Scientist: The target is thioredoxin: MAIVKATDQSFSAETSEGVVLADFWAPWCGPCKMIAPVLEELDQEMGDKLKIVKIDVDENQETAGKYGVMSIPTLLVLKDGEVVETSVGFKPKEALQELVNKHL

The starting nanobody, numbered sequentially along its chain, is: EVQLLESGGGEVQPGGSLRLSCAASGFTLSDYGAHWYRQAPGKQREWVSTIKSDGETYYASSVKGRFTISRDNAKNTLYLQMSSLRAEDTAVYYCAKYAHYPDDDFFAFYWGQGTLVTVKP

The two are predicted to dock like this:
């Protein structure tokens, strides 16, 4: 399953079902860019159980505000549209995997 | 060291115009996305407009067509040109950006002190 780009218009629909890892990022954010290869690895390893969504906060401030995302990088784990975990800052693959596994 | 200082607020009649300024120091404004927010009395802060590092602009539906965000890179200053002002535009206006916290290597939202805009009925 490919990593999905979401917007203010699509985020709710893209995150409404199953377990979703949502990455709030910006292009100028170094630690956000360090997470990108981690997400590719998670997608390869868990892609049939986990949907990964990326959303640029500079383009999508309404969604960032709605979910209370005040810092980046922030990753949210959503289950059936509800936030069940919040992770702020860079985290290695194993830490993100543990967060996601709690809700599979 | 990051500072954002808003100015240009004041009282205007409905249909009037104001230009808000946000002087930035401690960073290069054009390297980041920069935002305007506002907070009306008794309400939560709401997003108004964004200019991205590449210059692309975005607006909340309530202000689109009436407000224009811009920046002057030489002066390191963000602007919000407001026109066709209405009573519901009365609020404290803030400029904001994600500021770097190097010890934890993340960016968190940083706000200026705000400038009050009052549109008299």
């Amino acid at each position: 399953m490919a990593i999905v780009k979401a917007t203010d218009q699509s985020f709710s629909a893209e995150t409404s079902e199953g377990v979703v890892l949502a990455d709030f990022w910006a292009p100028w954010c170094g630690p956000c860019k360090m997470i990108a290869p981690v997400l590719e690895e998670l997608d390869q390893e868990m892609g049939d159980k986990l949907k990964i969504v990326k959303i640029d906060v500079d383009e999508n401030q309404e969604t960032a505000g709605k979910y209370g995302v005040m810092s980046i990088p922030t990753l949210l784990v959503l289950k059936d549209g509800e936030v069940v975990e919040t992770s702020v800052g860079f985290k290695p693959k194993e830490a993100l995997q543990e967060l996601v596994n709690k809700h599979l | 060291e990051v500072q954002l200082l808003e100015s240009g607020g004041g009282e205007v009649q409905p249909g009037g115009s104001l230009r808000l300024s946000c002087a930035a120091s401690g960073f290069t404004l054009s390297d980041y996305g920069a935002h305007w927010y506002r907070q009306a009395p008794g309400k939560q802060r709401e997003w108004v407009s964004t200019i991205k590092s590449d210059g692309e602009t975005y607006y909340a539906s309530s202000v689109k067509g009436r407000f224009t965000i811009s920046r002057d890179n030489a002066k390191n200053t963000l602007y919000l040109q407001m026109s066709s002002l209405r009573a519901e535009d009365t609020a404290v206006y803030y400029c904001a950006k994600y500021a770097h916290y190097p010890d934890d290597d993340f960016f968190a939202f940083y706000w200026g002190q705000g400038t009050l805009v009052t549109v008299k009925p």

Colleague: All structures and binding changes here are computed predictions, not laboratory measurements.

Scientist: What does F to I at position 106 do? This CDR3 phenylalanine rests against the target's S71.

Colleague: Predicted affinity increases greatly, and the mutant becomes the baseline. I106 touches target V88 instead, and binder E56 no longer sits near the like-charged target E59. The smaller, branched side chain may let the loop settle more comfortably.

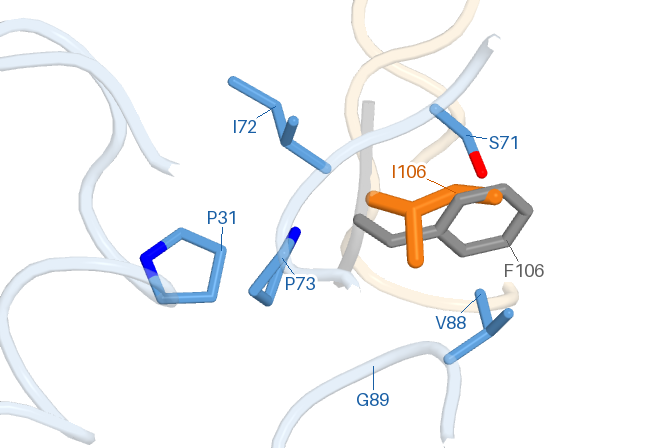
F to I at position 106, with the old side chain gray, the new one orange, and target residues including S71 and V88 blue. Dashes in these pictures mark polar contacts in a single prediction; the text goes by what most predictions agree on, which may be fewer bonds.

Scientist: What about D to V at position 105 with F to I at position 109? D105 touches target P31, while F109 contacts target Q61 and M70, forming a backbone hydrogen bond with M70.

Colleague: That pair scores far below the baseline. The binder cannot be placed reliably, so contacts offer no explanation.

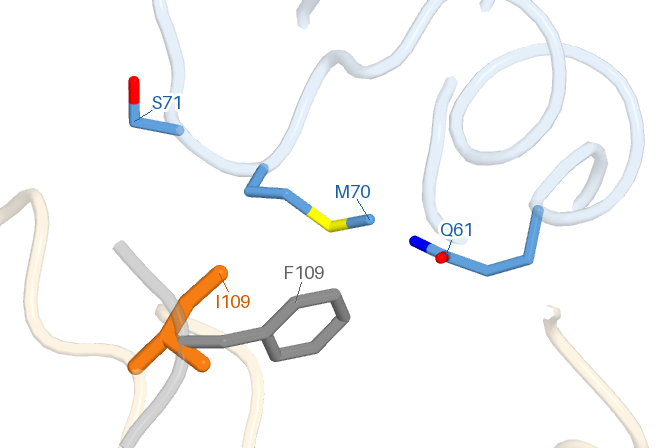
F to I at position 109, overlaid on the earlier pose, near target Q61, M70 and S71.

Scientist: In CDR2, K52 lies against target E59 and forms a salt bridge with it. How does K to L at position 52 fare?

Colleague: It ranks far worse. Leucine touches target D58, and the binder shifts. In this setting, the charge pair may help hold the orientation.

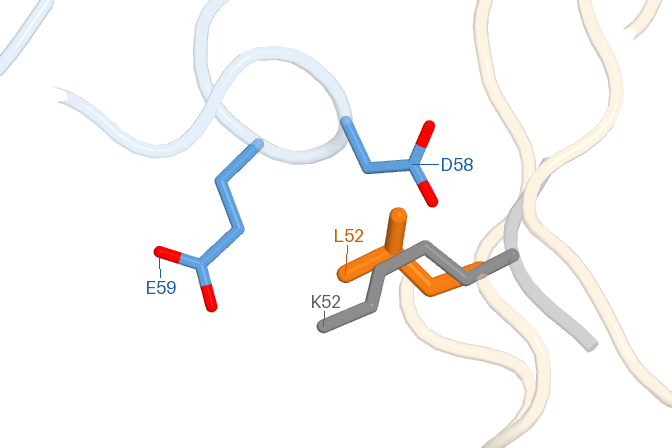
K to L at position 52, beside target D58 and E59.

Scientist: And F to L at position 107? The ring covers W28, C29 and P31 at thioredoxin's active site, and the backbone hydrogen-bonds to target I72.

Colleague: Predicted affinity decreases sharply, with no dependable pose. Leucine is hydrophobic too, but probably cannot replace a broad, flat ring.

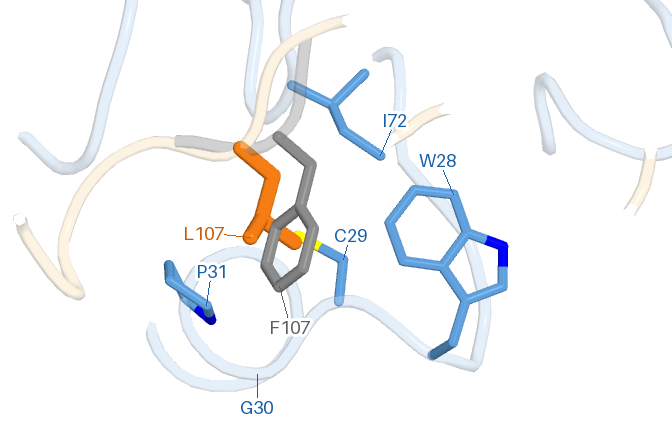
F to L at position 107, near target W28, C29, P31 and I72.

Scientist: Take D to L at position 104, F to Y at position 107 and F to L at position 109. D104 has no consistent partner, F107 covers the active site, and F109 meets target Q61 and M70.

Colleague: The combination is predicted to be neutral, so the baseline stays. Y107 keeps the ring's contacts, L109 keeps only the backbone bond, and L104 still lacks a partner. Binder Y32 and H35 gain contacts with target W28 and D58, respectively. Position 107 apparently accepts another aromatic.

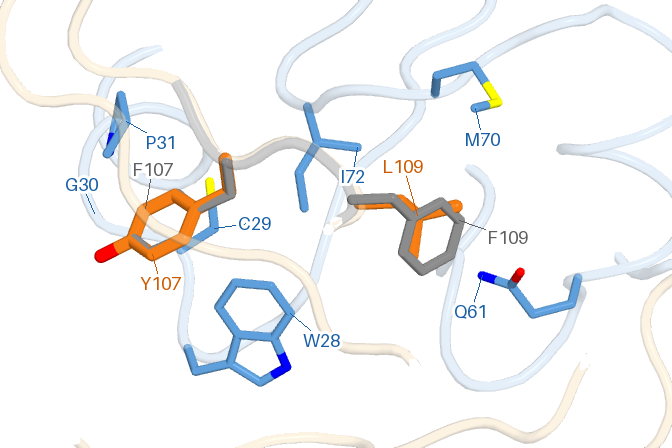
F to Y at position 107 and F to L at position 109, near target W28, M70 and I72.

Scientist: How about F to M at position 107, on that same patch, with A to V at position 108, which touches target S71?

Colleague: This is a far poorer predicted binder, and its placement is uncertain. Ring loss or crowding by valine could be responsible.

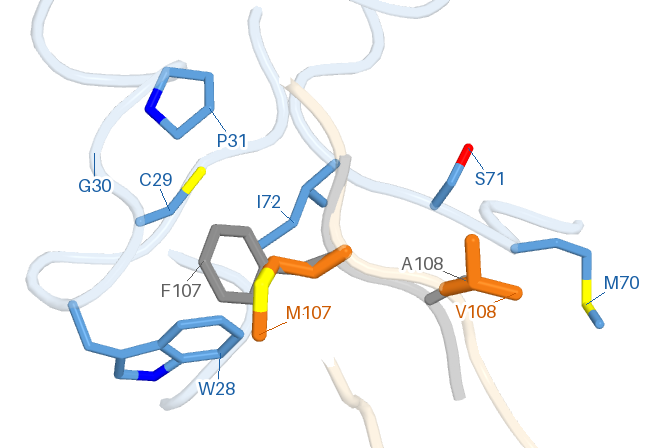
F to M at position 107 and A to V at position 108, near target W28, P31 and S71.

Scientist: What happens with Y to K at position 58 and F to W at position 107? Binder Y58 leans on target E59, and F107 on target W28, C29 and P31.

Colleague: The mutant ranks better and becomes the baseline. K58 forms a salt bridge with target E59 and hydrogen-bonds to its backbone, while W107 extends its packing to target I72. Binder H35 and Y37 lose contacts with target Q61 as T50 gains one. The charge pairing, the larger ring or both may help.

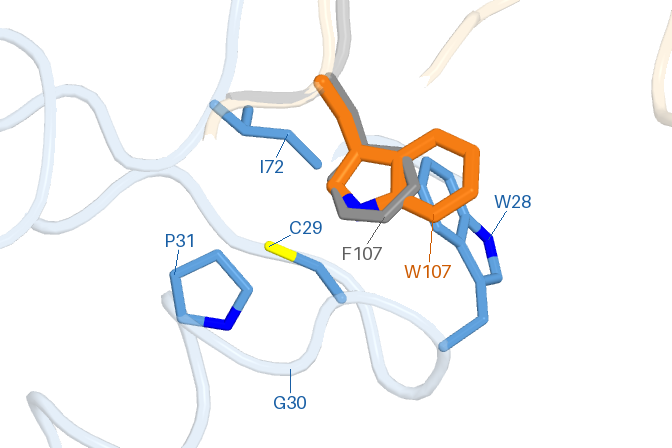
F to W at position 107, near target W28, C29, P31 and I72.

Scientist: With K58 present, what does K to L at position 52 do? K52 still pairs with target E59.

Colleague: It scores below the baseline. L52 rests on target D58 and E59, and binder G33 and H35 gain hydrogen bonds to D58. However, K58 also loses its salt bridge, and here the gains apparently fail to compensate.

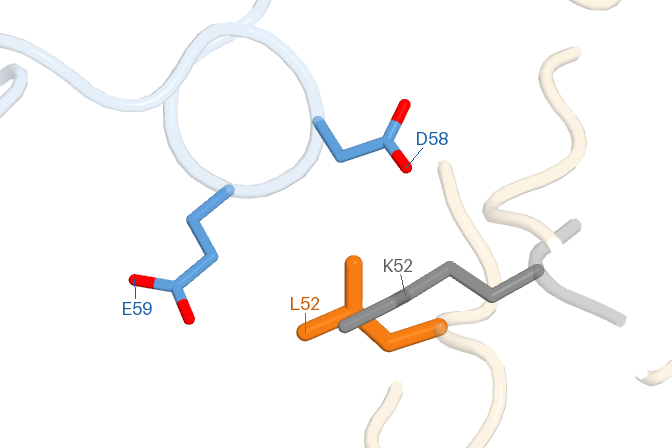
K to L at position 52, near target D58 and E59.

Scientist: Consider W to L at position 107 with F to G at position 109. The tryptophan spans target W28, C29, P31 and I72, and the phenylalanine sits on target M70.

Colleague: That is predicted to be strongly deleterious, and no reliable pose emerges. Removing both rings probably costs packing, and glycine may loosen the loop.

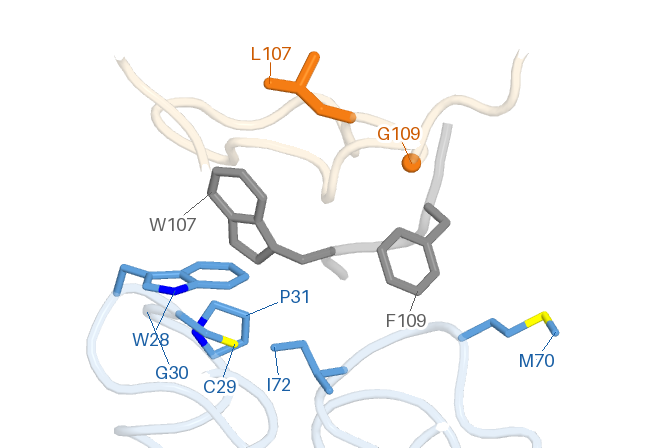
W to L at position 107 and F to G at position 109, overlaid on the earlier pose, near target W28, P31 and M70.

Scientist: And W to I at position 107 alone, over the active site?

Colleague: Predicted affinity falls steeply, leaving the placement unresolved. As with leucine, an aliphatic side chain seems a poor match for this surface.

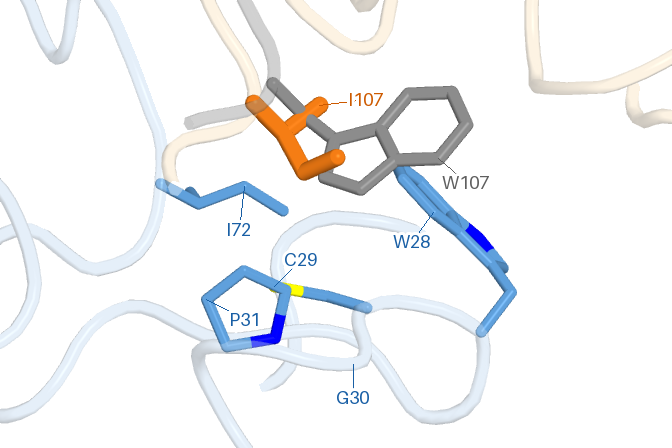
W to I at position 107, near target W28, C29, P31 and I72.

Scientist: What about T to W at position 50 with Y to M at position 98? T50 touches target Q61, and Y98 lies against target W28 and V57.

Colleague: The pair ranks far worse. W50 reaches target D58 and Q61, but M98 retains only W28, and binder W107 loses target P31. Either the missing tyrosine or the added bulk could disturb the fit.

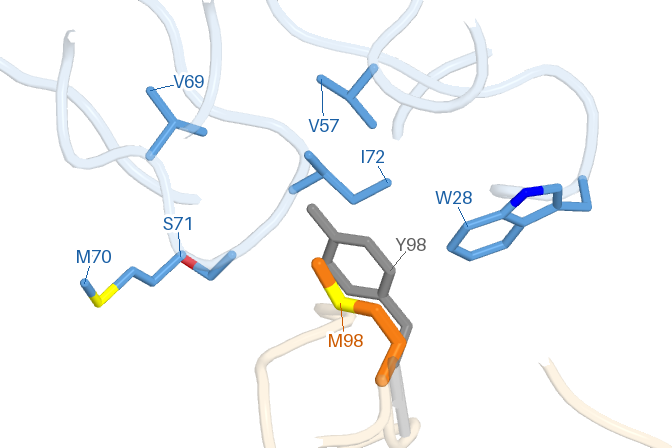
Y to M at position 98, near target W28, V57 and I72.

Scientist: Suppose we combine K to L at position 52, W to Y at position 107 and F to I at position 109. Those residues meet the target's E59, active site and M70, respectively.

Colleague: Predicted affinity increases, making this the baseline. L52 contacts target D58 and E59, Y107 covers target W28, C29 and I72, and both CDR3 backbone bonds persist. Binder G33 and H35 hydrogen-bond to D58, and Y32 meets W28, though both salt bridges to E59 disappear. L52 alone brings similar changes yet ranks worse, so its value seems to depend on CDR3 in a way the contacts don't explain.

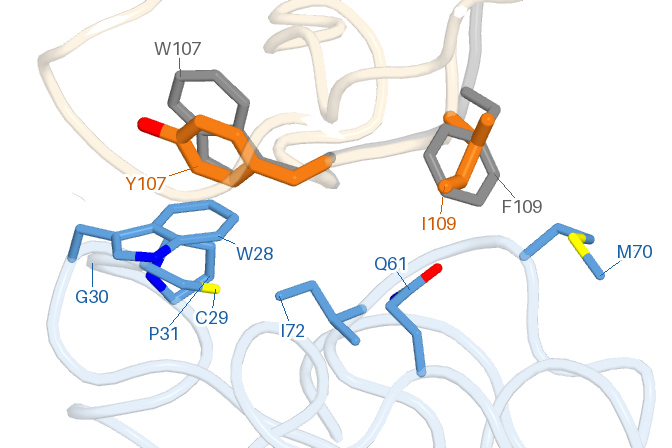
W to Y at position 107 and F to I at position 109, near target W28, M70 and I72.

Scientist: Binder Y98 now hydrogen-bonds to target Q61 besides touching W28 and V57. What does Y to L at position 98 do?

Colleague: It scores far below the baseline, without a trustworthy pose. Leucine has neither ring nor hydroxyl, and one or both probably matter.

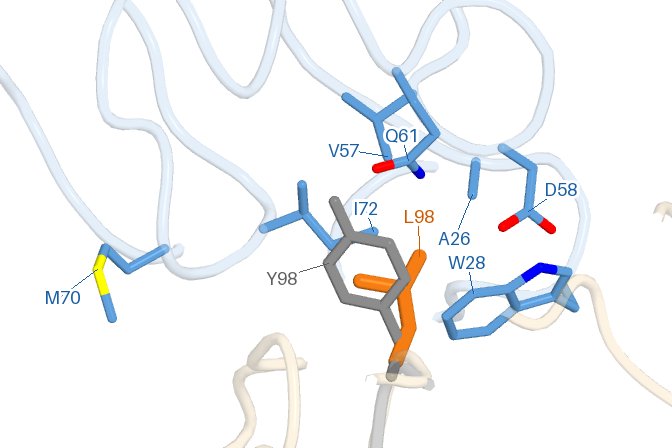
Y to L at position 98, near target W28, V57 and Q61.

Scientist: And G to P at position 33 with Y to F at position 107? The G33 backbone bonds to target D58, while Y107 covers target W28, C29 and I72.

Colleague: That makes a much poorer predicted binder. F107 stays on the active site and P33 touches target W28 and D58, but the hydrogen bonds from binder positions 33 and 35 vanish. Proline lacks a backbone NH, a plausible cause, although the substitutions aren't separated.

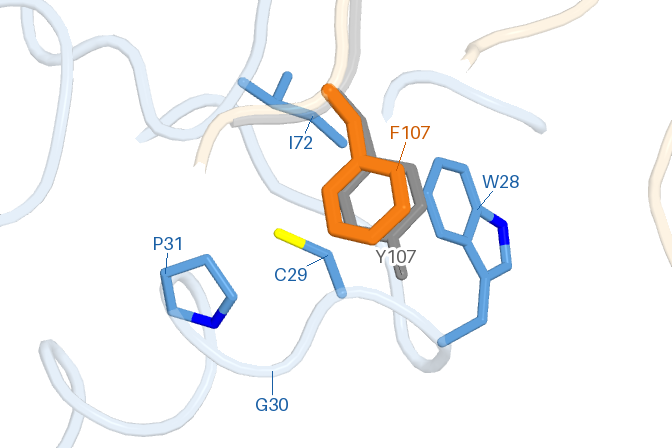
Y to F at position 107, near target W28, C29, P31 and I72.

Scientist: How about Y to F at position 32, K to R at position 58 and Y to N at position 98? On the target, Y32 touches W28, K58 engages E59, and Y98 meets W28, V57 and Q61.

Colleague: The mutant ranks far worse and cannot be positioned with confidence. Losing the ring at 98 is the least conservative change, but the others may contribute.

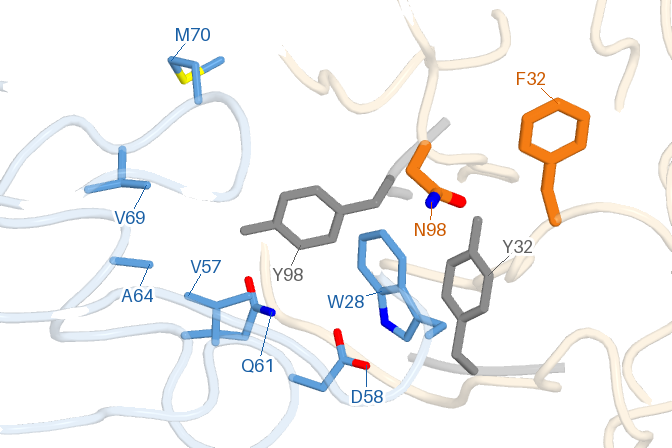
Y to N at position 98 and Y to F at position 32, near target W28, V57 and Q61.

Scientist: In CDR1, what follows from Y to T at position 32 and G to D at position 33? They contact target W28 and D58, respectively.

Colleague: Predicted affinity decreases greatly. T32 has no lasting contact, D33 sits near target D58, and binder H35 loses its hold on D58. Charge repulsion and lost packing probably outweigh gains elsewhere, including a restored salt bridge from K58 to target E59.

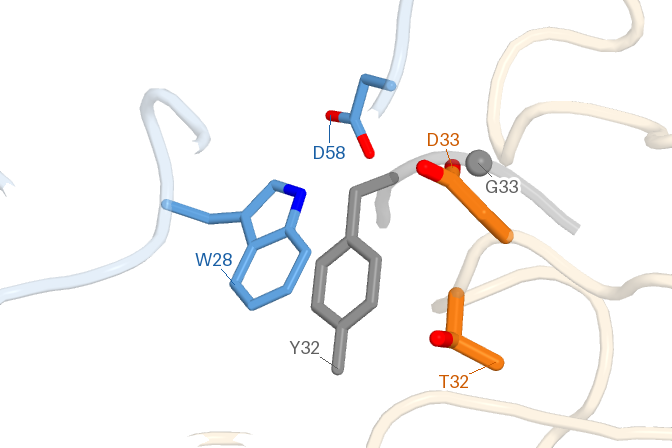
G to D at position 33 and Y to T at position 32, near target W28 and D58.

Scientist: What of G to N at position 33, Y to H at position 98 and D to L at position 105? Their target partners are D58 for G33, then W28, V57 and Q61 for Y98, and P31 for D105.

Colleague: Together they are predicted to be highly deleterious. With no credible pose, the contacts cannot show which matters most.

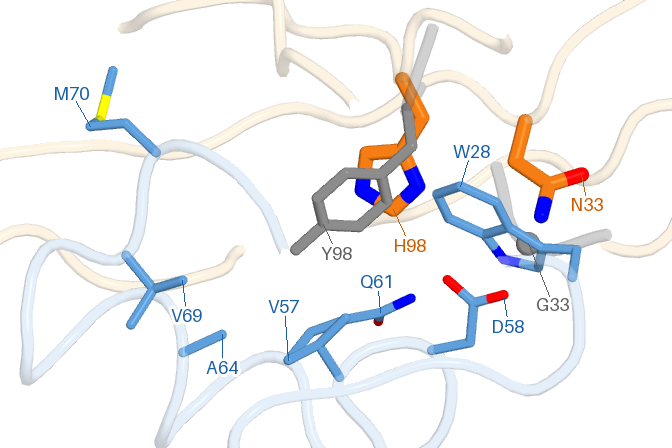
Y to H at position 98 and G to N at position 33, near target W28, D58 and Q61.

Scientist: Which design ranks best overall?

Colleague: The one carrying L52, K58, I106, Y107 and I109. It scores far above the start and has a confidently predicted interface: EVQLLESGGGEVQPGGSLRLSCAASGFTLSDYGAHWYRQAPGKQREWVSTILSDGETKYASSVKGRFTISRDNAKNTLYLQMSSLRAEDTAVYYCAKYAHYPDDDIYAIYWGQGTLVTVKP

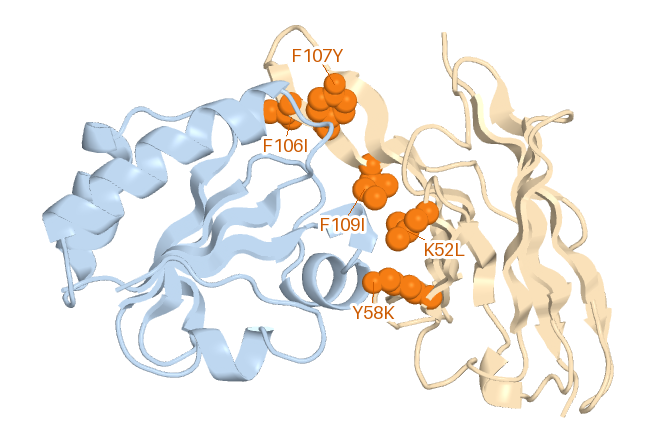
The final complex, with the target pale blue, the binder pale orange and side chains that differ from the start as orange spheres.

Scientist: So what does thioredoxin want from a binder?

Colleague: The predictions favor aromatic rings around target W28: tyrosine at binder position 98, which also bonds to target Q61, and tyrosine, tryptophan or phenylalanine at 107. Backbone bonds from 107 and 109 to target I72 and M70 appear to anchor CDR3, with the best hydrophobic side chain at 109 depending on context. Isoleucine is preferred to phenylalanine at 106, although its contact with target V88 comes and goes.

Near the target's acidic D58 and E59, they favor keeping binder G33 and H35 as hydrogen-bond partners, alongside lysine at 58. Leucine at 52 is favored only together with the CDR3 substitutions. They argue against aliphatic residues at 98 or 107 and, less directly, against proline or a negative charge at 33.